Designing a minibinder against a Flavobacteriales SOUL heme-binding protein

The chemical problem at this site is how to cover exposed aromatic and aliphatic side chains while satisfying the polar groups and loop backbone that run between them. Burying a greasy surface generally pays, but burying a polar group without a partner costs energy.

The target is the SOUL heme-binding protein from Flavobacteriales: MENKFINLFNIKERFKYFSFFIFLIPLFMCAQSETQRFDLIKTFEGVEIRYYPPSTMIKYVSDNNSGFGYLFNYISGKNSLNQKISMTTPVHMQKLSDNKSSMEFVLPSKIKIDSAPQPENKDLELYLSEGQYYGVIKYSGYTSFEKEKKFTEELKQKLISNNIKVTGGSKILVYNSPYKFFNRKNEIILPIIY

The starting design is an 81-residue helical minibinder that meets it with helices 2 and 4: EFEEKMKKLMEELKEALKKGDEEKIEKVMKEMYLLAVKEGKMEEFLELFQKFLDKNSYLTGQEFINVQNDYYMMKAHYLNQ

In silico complex, binder last:
């Protein structure tokens, strides 16, 4: 198997080699969405400690449901430059109260705060996030209030037991890009002092 | 035919949503996406799925919201690449 299949790939891959399992994942080759950058600092007990450098964010706070449509309109050209902006991953979500939530998109790293187009919808907030350390726990499948509560408590307990102080409320990071459908990923993040 | 296969999958999705069967919902969503990619018909898929969401807007609950978010994220990633 190896010699015959390697020879076929060698003819096509004279400059580079790829895994011979590529036949299952054409959409893996098509996935170009940028992922928000972070520095992985430490991993323990299924928790990651990450540093998130400043990123340009566009945020909507709603009284009821998702602000996805308003954020989508912004990246689709409803902004001061009529500029189409590439979608990234993850989407940041946070429940602020019983009837208030926020949703945020991370703008592509090539778009700096000083050059980012202003939203036409004045209810959107364009801002540069602060560099911040987070404790992170991952879970799969669709999210729910019950899962959010369970994993937030698990994360808090693991951080506390490791002498890491939590400094704020949780966010949910949702990774629903085309190449992620094989293993849907969600994360709870908690801001910490590290 | 692509449209016939997609309509069958959307009917399966509707039944899974009514039952709150999270595992089946995720499976069917994945199957629809992979079919659209395989056939090179993402725009046709997105149009059909928008109609599906509109027709079934009476459905409520976290599972339907999750499916709506999947749709919008797929749409955003495809159109804003």
């Amino acid at each position: 198997m190896e010699n015959k299949f390697i020879n076929l790939f060698n003819i096509k891959e004279r400059f580079k080699y790829f895994s011979f399992f590529i036949f299952l994942i054409p959409l893996f080759m098509c996935a170009q969405s940028e992922t928000q950058r972070f520095d992985l600092i430490k991993t323990f007990e299924g928790v990651e400690i990450r540093y998130y450098p400043p990123s340009t964010m566009i945020k909507y706070v709603s009284d009821n449901n998702s602000g996805f449509g308003y954020l989508f309109n912004y990246i689709s050209g409803k902004n001061s430059l009529n500029q189409k902006i590439s979608m990234t991953t993850p989407v940041h979500m946070q429940k602020l109260s019983d009837n208030k939530s926020s949703m945020e998109f991370v703008l592509p790293s090539k778009i700096k705060i000083d050059s980012a187009p202003q939203p036409e919808n004045k209810d959107l907030e364009l801002y540069l996030s602060e560099g911040q350390y987070y404790g992170v726990i991952k879970y799969s499948g669709y999210t729910s209030f019950e899962k959010e509560k369970k994993f937030t408590e698990e994360l808090k307990q693991k951080l506390i037991s490791n002498n890491i102080k939590v400094t704020g409320g949780s966010k949910i990071l949702v990774y629903n890009s085309p190449y992620k459908f094989f293993n849907r990923k969600n994360e709870i993040i908690l801001p910490i002092i590290y | 035919e692509f449209e016939e296969k997609m309509k069958k999958l959307m009917e399966e999705l509707k039944e899974a949503l009514k039952k709150g069967d999270e595992e089946k919902i995720e499976k069917v969503m994945k199957e629809m996406y992979l079919l659209a990619v395989k056939e090179g018909k993402m725009e046709e898929f997105l149009e059909l799925f928008q109609k599906f969401l509109d027709k079934n807007s009476y459905l409520t609950g976290q599972e339907f919201i999750n499916v709506q978010n999947d749709y919008y994220m797929m749409k955003a990633h495809y159109l804003n690449q």

All structures and binding effects here are computed predictions, not measurements. Each candidate is built on, and compared with, the best design so far, which I call the template.

1. Our calculations indicate that Y33W is neutral toward complex formation. The binder's Tyr33, in helix 2, rests against target Pro178 and Phe181, and tryptophan touches the same residues. The larger ring finds no new partner, while binder Glu26 loses a hydrogen bond to the backbone of target Tyr142. The template stays.

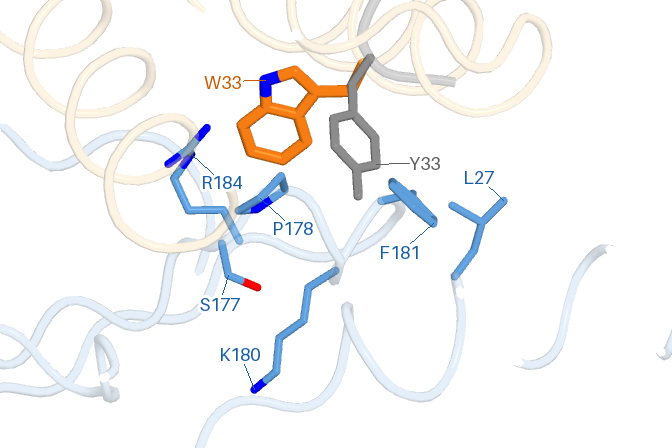
Y33W near target Pro178 and Phe181, with the old side chain in gray, the new one in orange and target residues in blue. Here and below, any dashes link polar atoms that lie close in one sampled model; a bond that most other predictions lack is treated as absent in the text.

2. The Y33I variant is predicted to engage the target about as strongly as the template does. Isoleucine keeps the contact with target Phe181 but gives up Pro178. Since tyrosine, tryptophan and isoleucine perform alike, this position seems tolerant of different hydrophobic shapes. Tyr33 remains.

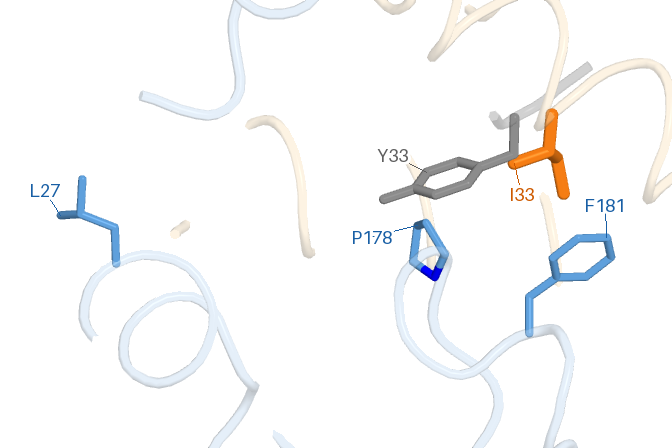
Y33I with target Pro178 and Phe181.

3. Basically, D70A/Y72F pushes predicted binding far downward. In helix 4, binder Asp70 hydrogen-bonds to target Tyr142 and Asn176 and forms a salt bridge with Arg184, while binder Tyr72 leans on target Phe68. The variant cannot be placed reliably on the target, so its contacts are unknown. Losing the carboxylate is a plausible cause, but the two changes cannot be separated here. Both are dropped.

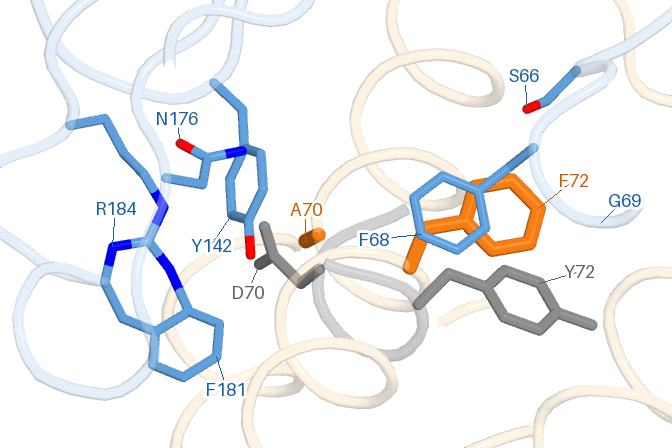
D70A/Y72F with target Phe68, Tyr142, Asn176 and Arg184.

4. Predicted affinity after E63M/N80L stands above that of the template. Both positions lie in helix 4. Binder Glu63 has no consistent partner, whereas methionine reaches the ring of target Tyr142. Binder Asn80 hydrogen-bonds to target Ile75, Ile85 and Ser86; leucine gives up those bonds and nestles against target Phe72, Ile75, Ser76 and Lys84. Either change could help by burying nonpolar surface, and the pair becomes the new template.

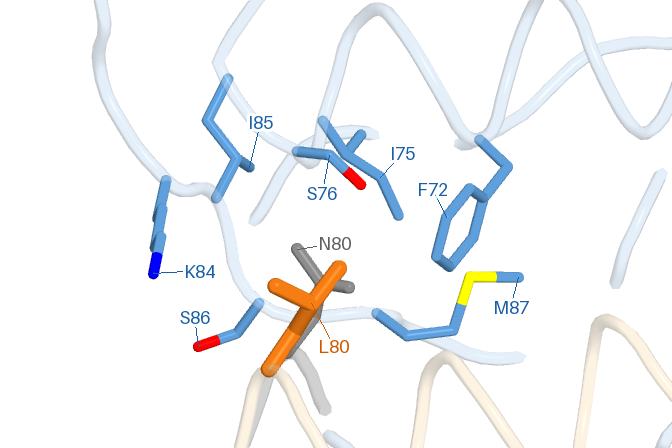
N80L among target Phe72, Ile75, Ser76, Lys84 and Ser86.

5. Quick pass on I65M: it seems binding-neutral in the model. Binder Ile65, in helix 4, only grazes target Asn65, and methionine lies against target Ser66 instead. A small polar residue at the rim probably offers little to a hydrophobic side chain. The change is not kept.

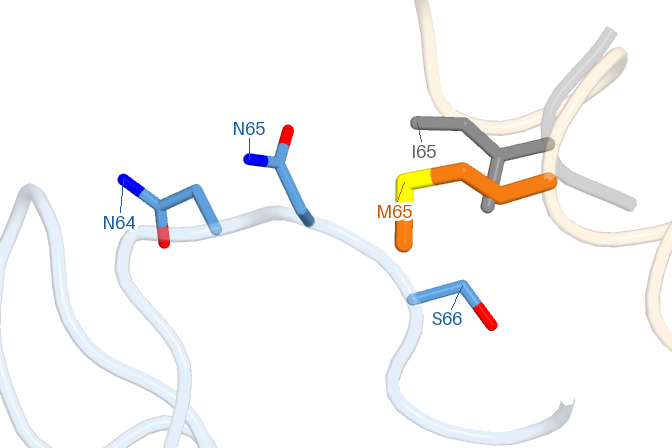
I65M beside target Asn65 and Ser66.

6. When introduced into this binder, I65L/N69D has essentially no predicted effect on binding. Leu65 makes no lasting contact with the target. One turn along helix 4, Asp69 touches target Phe68 just as Asn69 does, so the similar shape appears to serve despite the added charge. The template is unchanged.

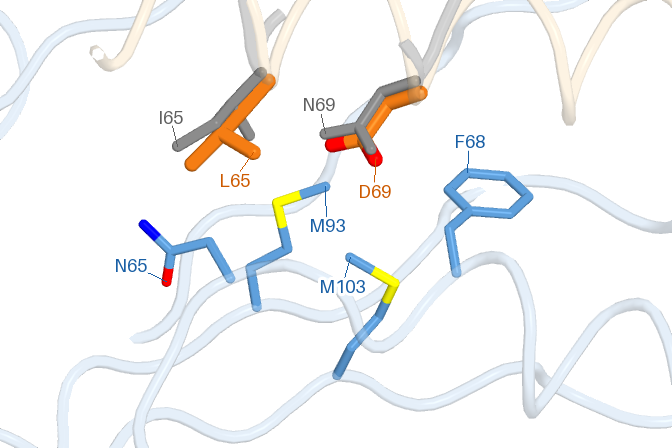
I65L/N69D near target Asn65 and Phe68.

7. Our calculations indicate that D70L/Y72F strongly disfavors complex formation. Leucine is close to aspartate in size but cannot replace binder Asp70's hydrogen bond to target Tyr142 or its salt bridge to Arg184. Phenylalanine removes the hydroxyl from binder Tyr72, which now lies over target Phe68, Gly69 and Phe72. Again no dependable complex emerges, and because Y72F is in both pairs, it remains a suspect too. Neither change is retained.

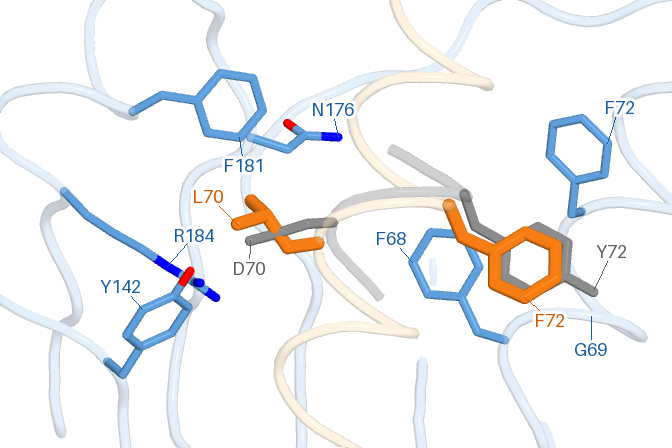
D70L/Y72F with target Phe68, Phe72, Tyr142 and Arg184.

8. The E26L variant is predicted to engage the target more strongly than the template does. Binder Glu26, in helix 2, has a salt bridge to target Arg184 in the starting design, but in the current template it merely rests on target Tyr142. Leucine keeps that contact, probably at a lower cost in lost hydration. Binder Lys30 also gains a hydrogen bond to the backbone of target Phe181, and binder Leu34 reaches the same residue. E26L joins the template.

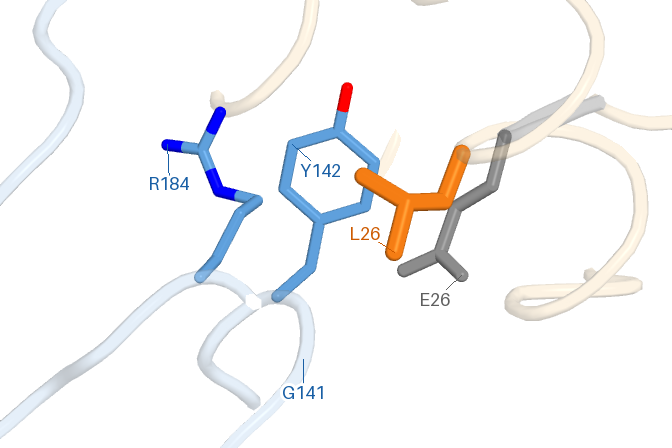
E26L with target Gly141, Tyr142 and Arg184.

9. Basically, Q81E leaves predicted binding about where it is. Gln81, the binder's last residue, sits just past helix 4 and brushes target Tyr179. Glutamate makes similarly faint contact with target Ser33, so the new charge apparently finds nothing useful to pair with. The change is set aside.

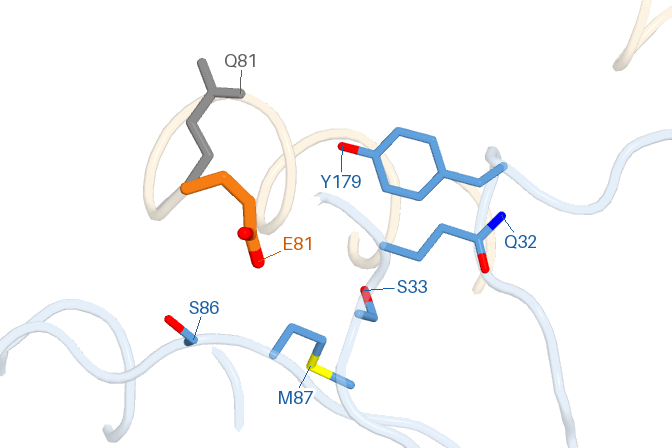
Q81E near target Ser33 and Tyr179.

10. Predicted affinity after L80T stands below that of the template. Threonine still touches target Ile75 and Lys84, loses Ser76, and adds hydrogen bonds to target Ser86 and the Met87 backbone. Those bonds apparently do not make up for leucine's larger nonpolar surface, perhaps because they only replace bonds to water. Leu80 stays.

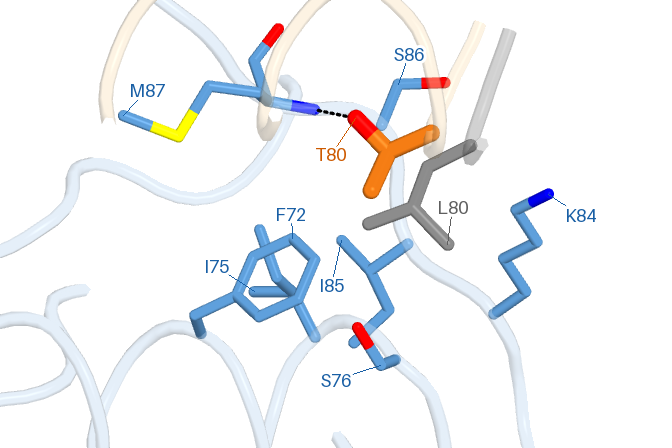
L80T with target Ile75, Ser76, Lys84, Ser86 and Met87.

11. Quick pass on D70T: it seems to hurt modelled binding badly. Threonine only skims target Tyr142, Phe181 and Arg184, and both the hydrogen bond and the salt bridge of binder Asp70 disappear. This change isolates position 70 and suggests that a small polar group cannot stand in for the carboxylate. That fits the alanine and leucine results, although it does not clear Y72F. Asp70 is kept.

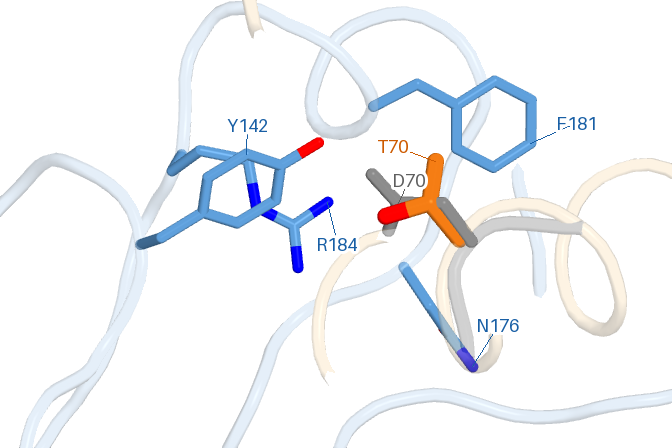
D70T with target Tyr142, Phe181 and Arg184.

12. When introduced into this binder, Q81N improves predicted binding. Where binder Gln81 hardly reaches target Tyr179, asparagine hydrogen-bonds to the backbone of target Met87. Being one methylene shorter than glutamine or glutamate probably puts its amide at a suitable distance, with less flexibility to lose. Q81N is carried forward.

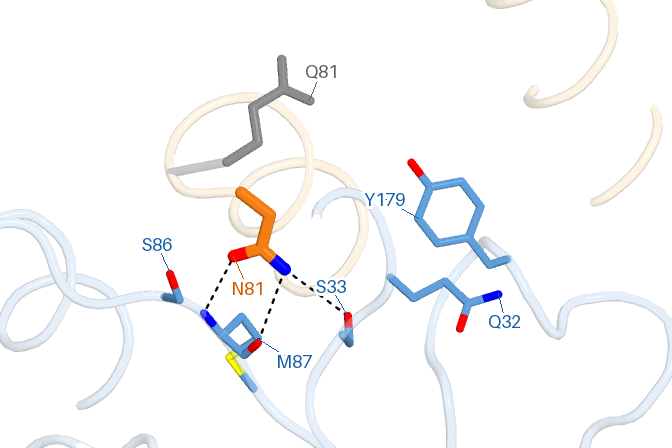
Q81N near target Ser86, Met87 and Tyr179.

13. Our calculations indicate that K75E strongly disfavors complex formation. Binder Lys75, in helix 4, lies against target Phe72, and glutamate holds no stable contact. Lysine's long hydrocarbon stem and positive tip suit an aromatic ring better than a shorter, negative side chain does, which may explain the drop. Binder Asn69 also loses target Phe68, and binder Tyr72 loses target Gly69. Lys75 remains.

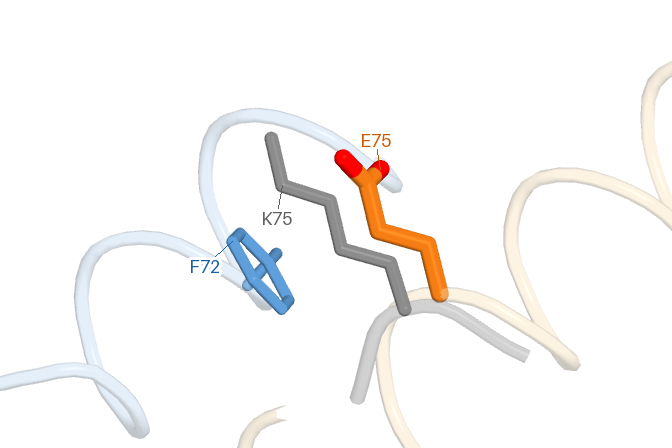
K75E beside target Phe72.

14. The Y72L variant is predicted to engage the target far less strongly than the template does. Binder Tyr72 spans target Phe68, Gly69 and Phe72, but leucine reaches only Phe68. Neighbouring binder Lys75 loses its contact with target Phe72 as well. Glycine leaves a flat opening on the target helix, which a broad ring probably covers better than a branched chain. The template keeps Tyr72.

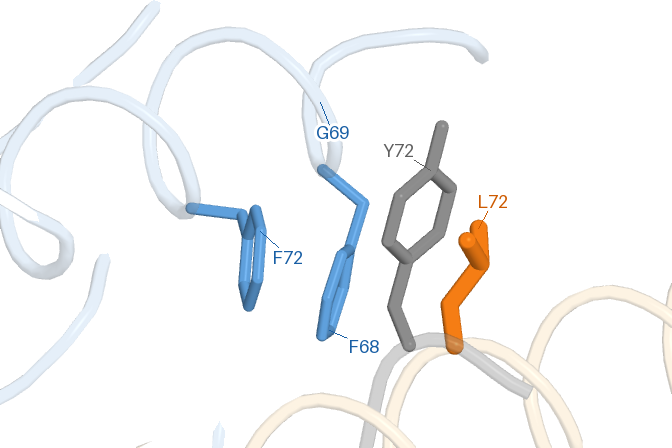
Y72L against target Phe68, Gly69 and Phe72.

15. Basically, Y72W/H77Y pushes predicted binding upward. Binder Trp72 covers the same target Phe68, Gly69 and Phe72 as tyrosine, with a wider ring. Further along helix 4, binder His77 touches target Pro178 and Tyr179, and tyrosine extends that reach to target Ser33, Met87 and Ser177. The new contacts belong to position 77, but neither change is tested alone, so the credit goes to the pair. Both are kept.

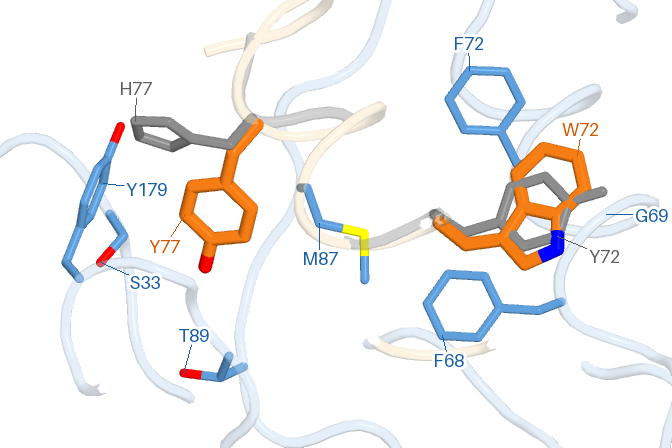
Y72W/H77Y with target Ser33, Phe68, Gly69, Phe72, Met87 and Tyr179.

The best design overall is candidate 15, which carries E26L/E63M/Y72W/H77Y/N80L/Q81N. Its interface is modelled with confidence, and it is predicted to bind far better than the starting design.

Its sequence is: EFEEKMKKLMEELKEALKKGDEEKILKVMKEMYLLAVKEGKMEEFLELFQKFLDKNSYLTGQMFINVQNDYWMMKAYYLLN

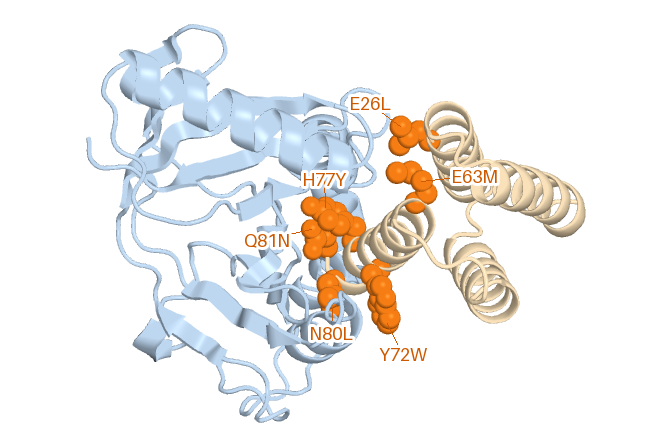
The final complex, with the target in pale blue, the binder in pale orange and side chains that differ from the start as orange spheres.

So what does this target want from a binder? The predictions favor a polar anchor with hydrophobic cover around it. Keep aspartate at binder position 70, paired with target Tyr142 and Arg184. Next to target Tyr142, leucine is favored at binder position 26, and methionine at 63 fits, though it is only tested alongside N80L. Binder Glu22 and Asn66 bond to the same target loop in both the starting and final designs, but are never varied.

Over target Phe68, Gly69 and Phe72, the predictions favor a broad aromatic at binder position 72, with lysine at 75. Tyrosine at 77, tested only with Trp72, spans target Met87 and the Pro178 loop. Leucine suits binder position 80, against target Ile75, and asparagine at 81 reaches the target's Met87 backbone. Binder positions 33, 65 and 69 tolerate the changes tried, without a predicted gain.

The choices to avoid, by these predictions, are removing the carboxylate at binder position 70, shrinking the ring at 72 to leucine, reversing the charge at 75, and trading Leu80 for a small polar residue, even one that adds hydrogen bonds.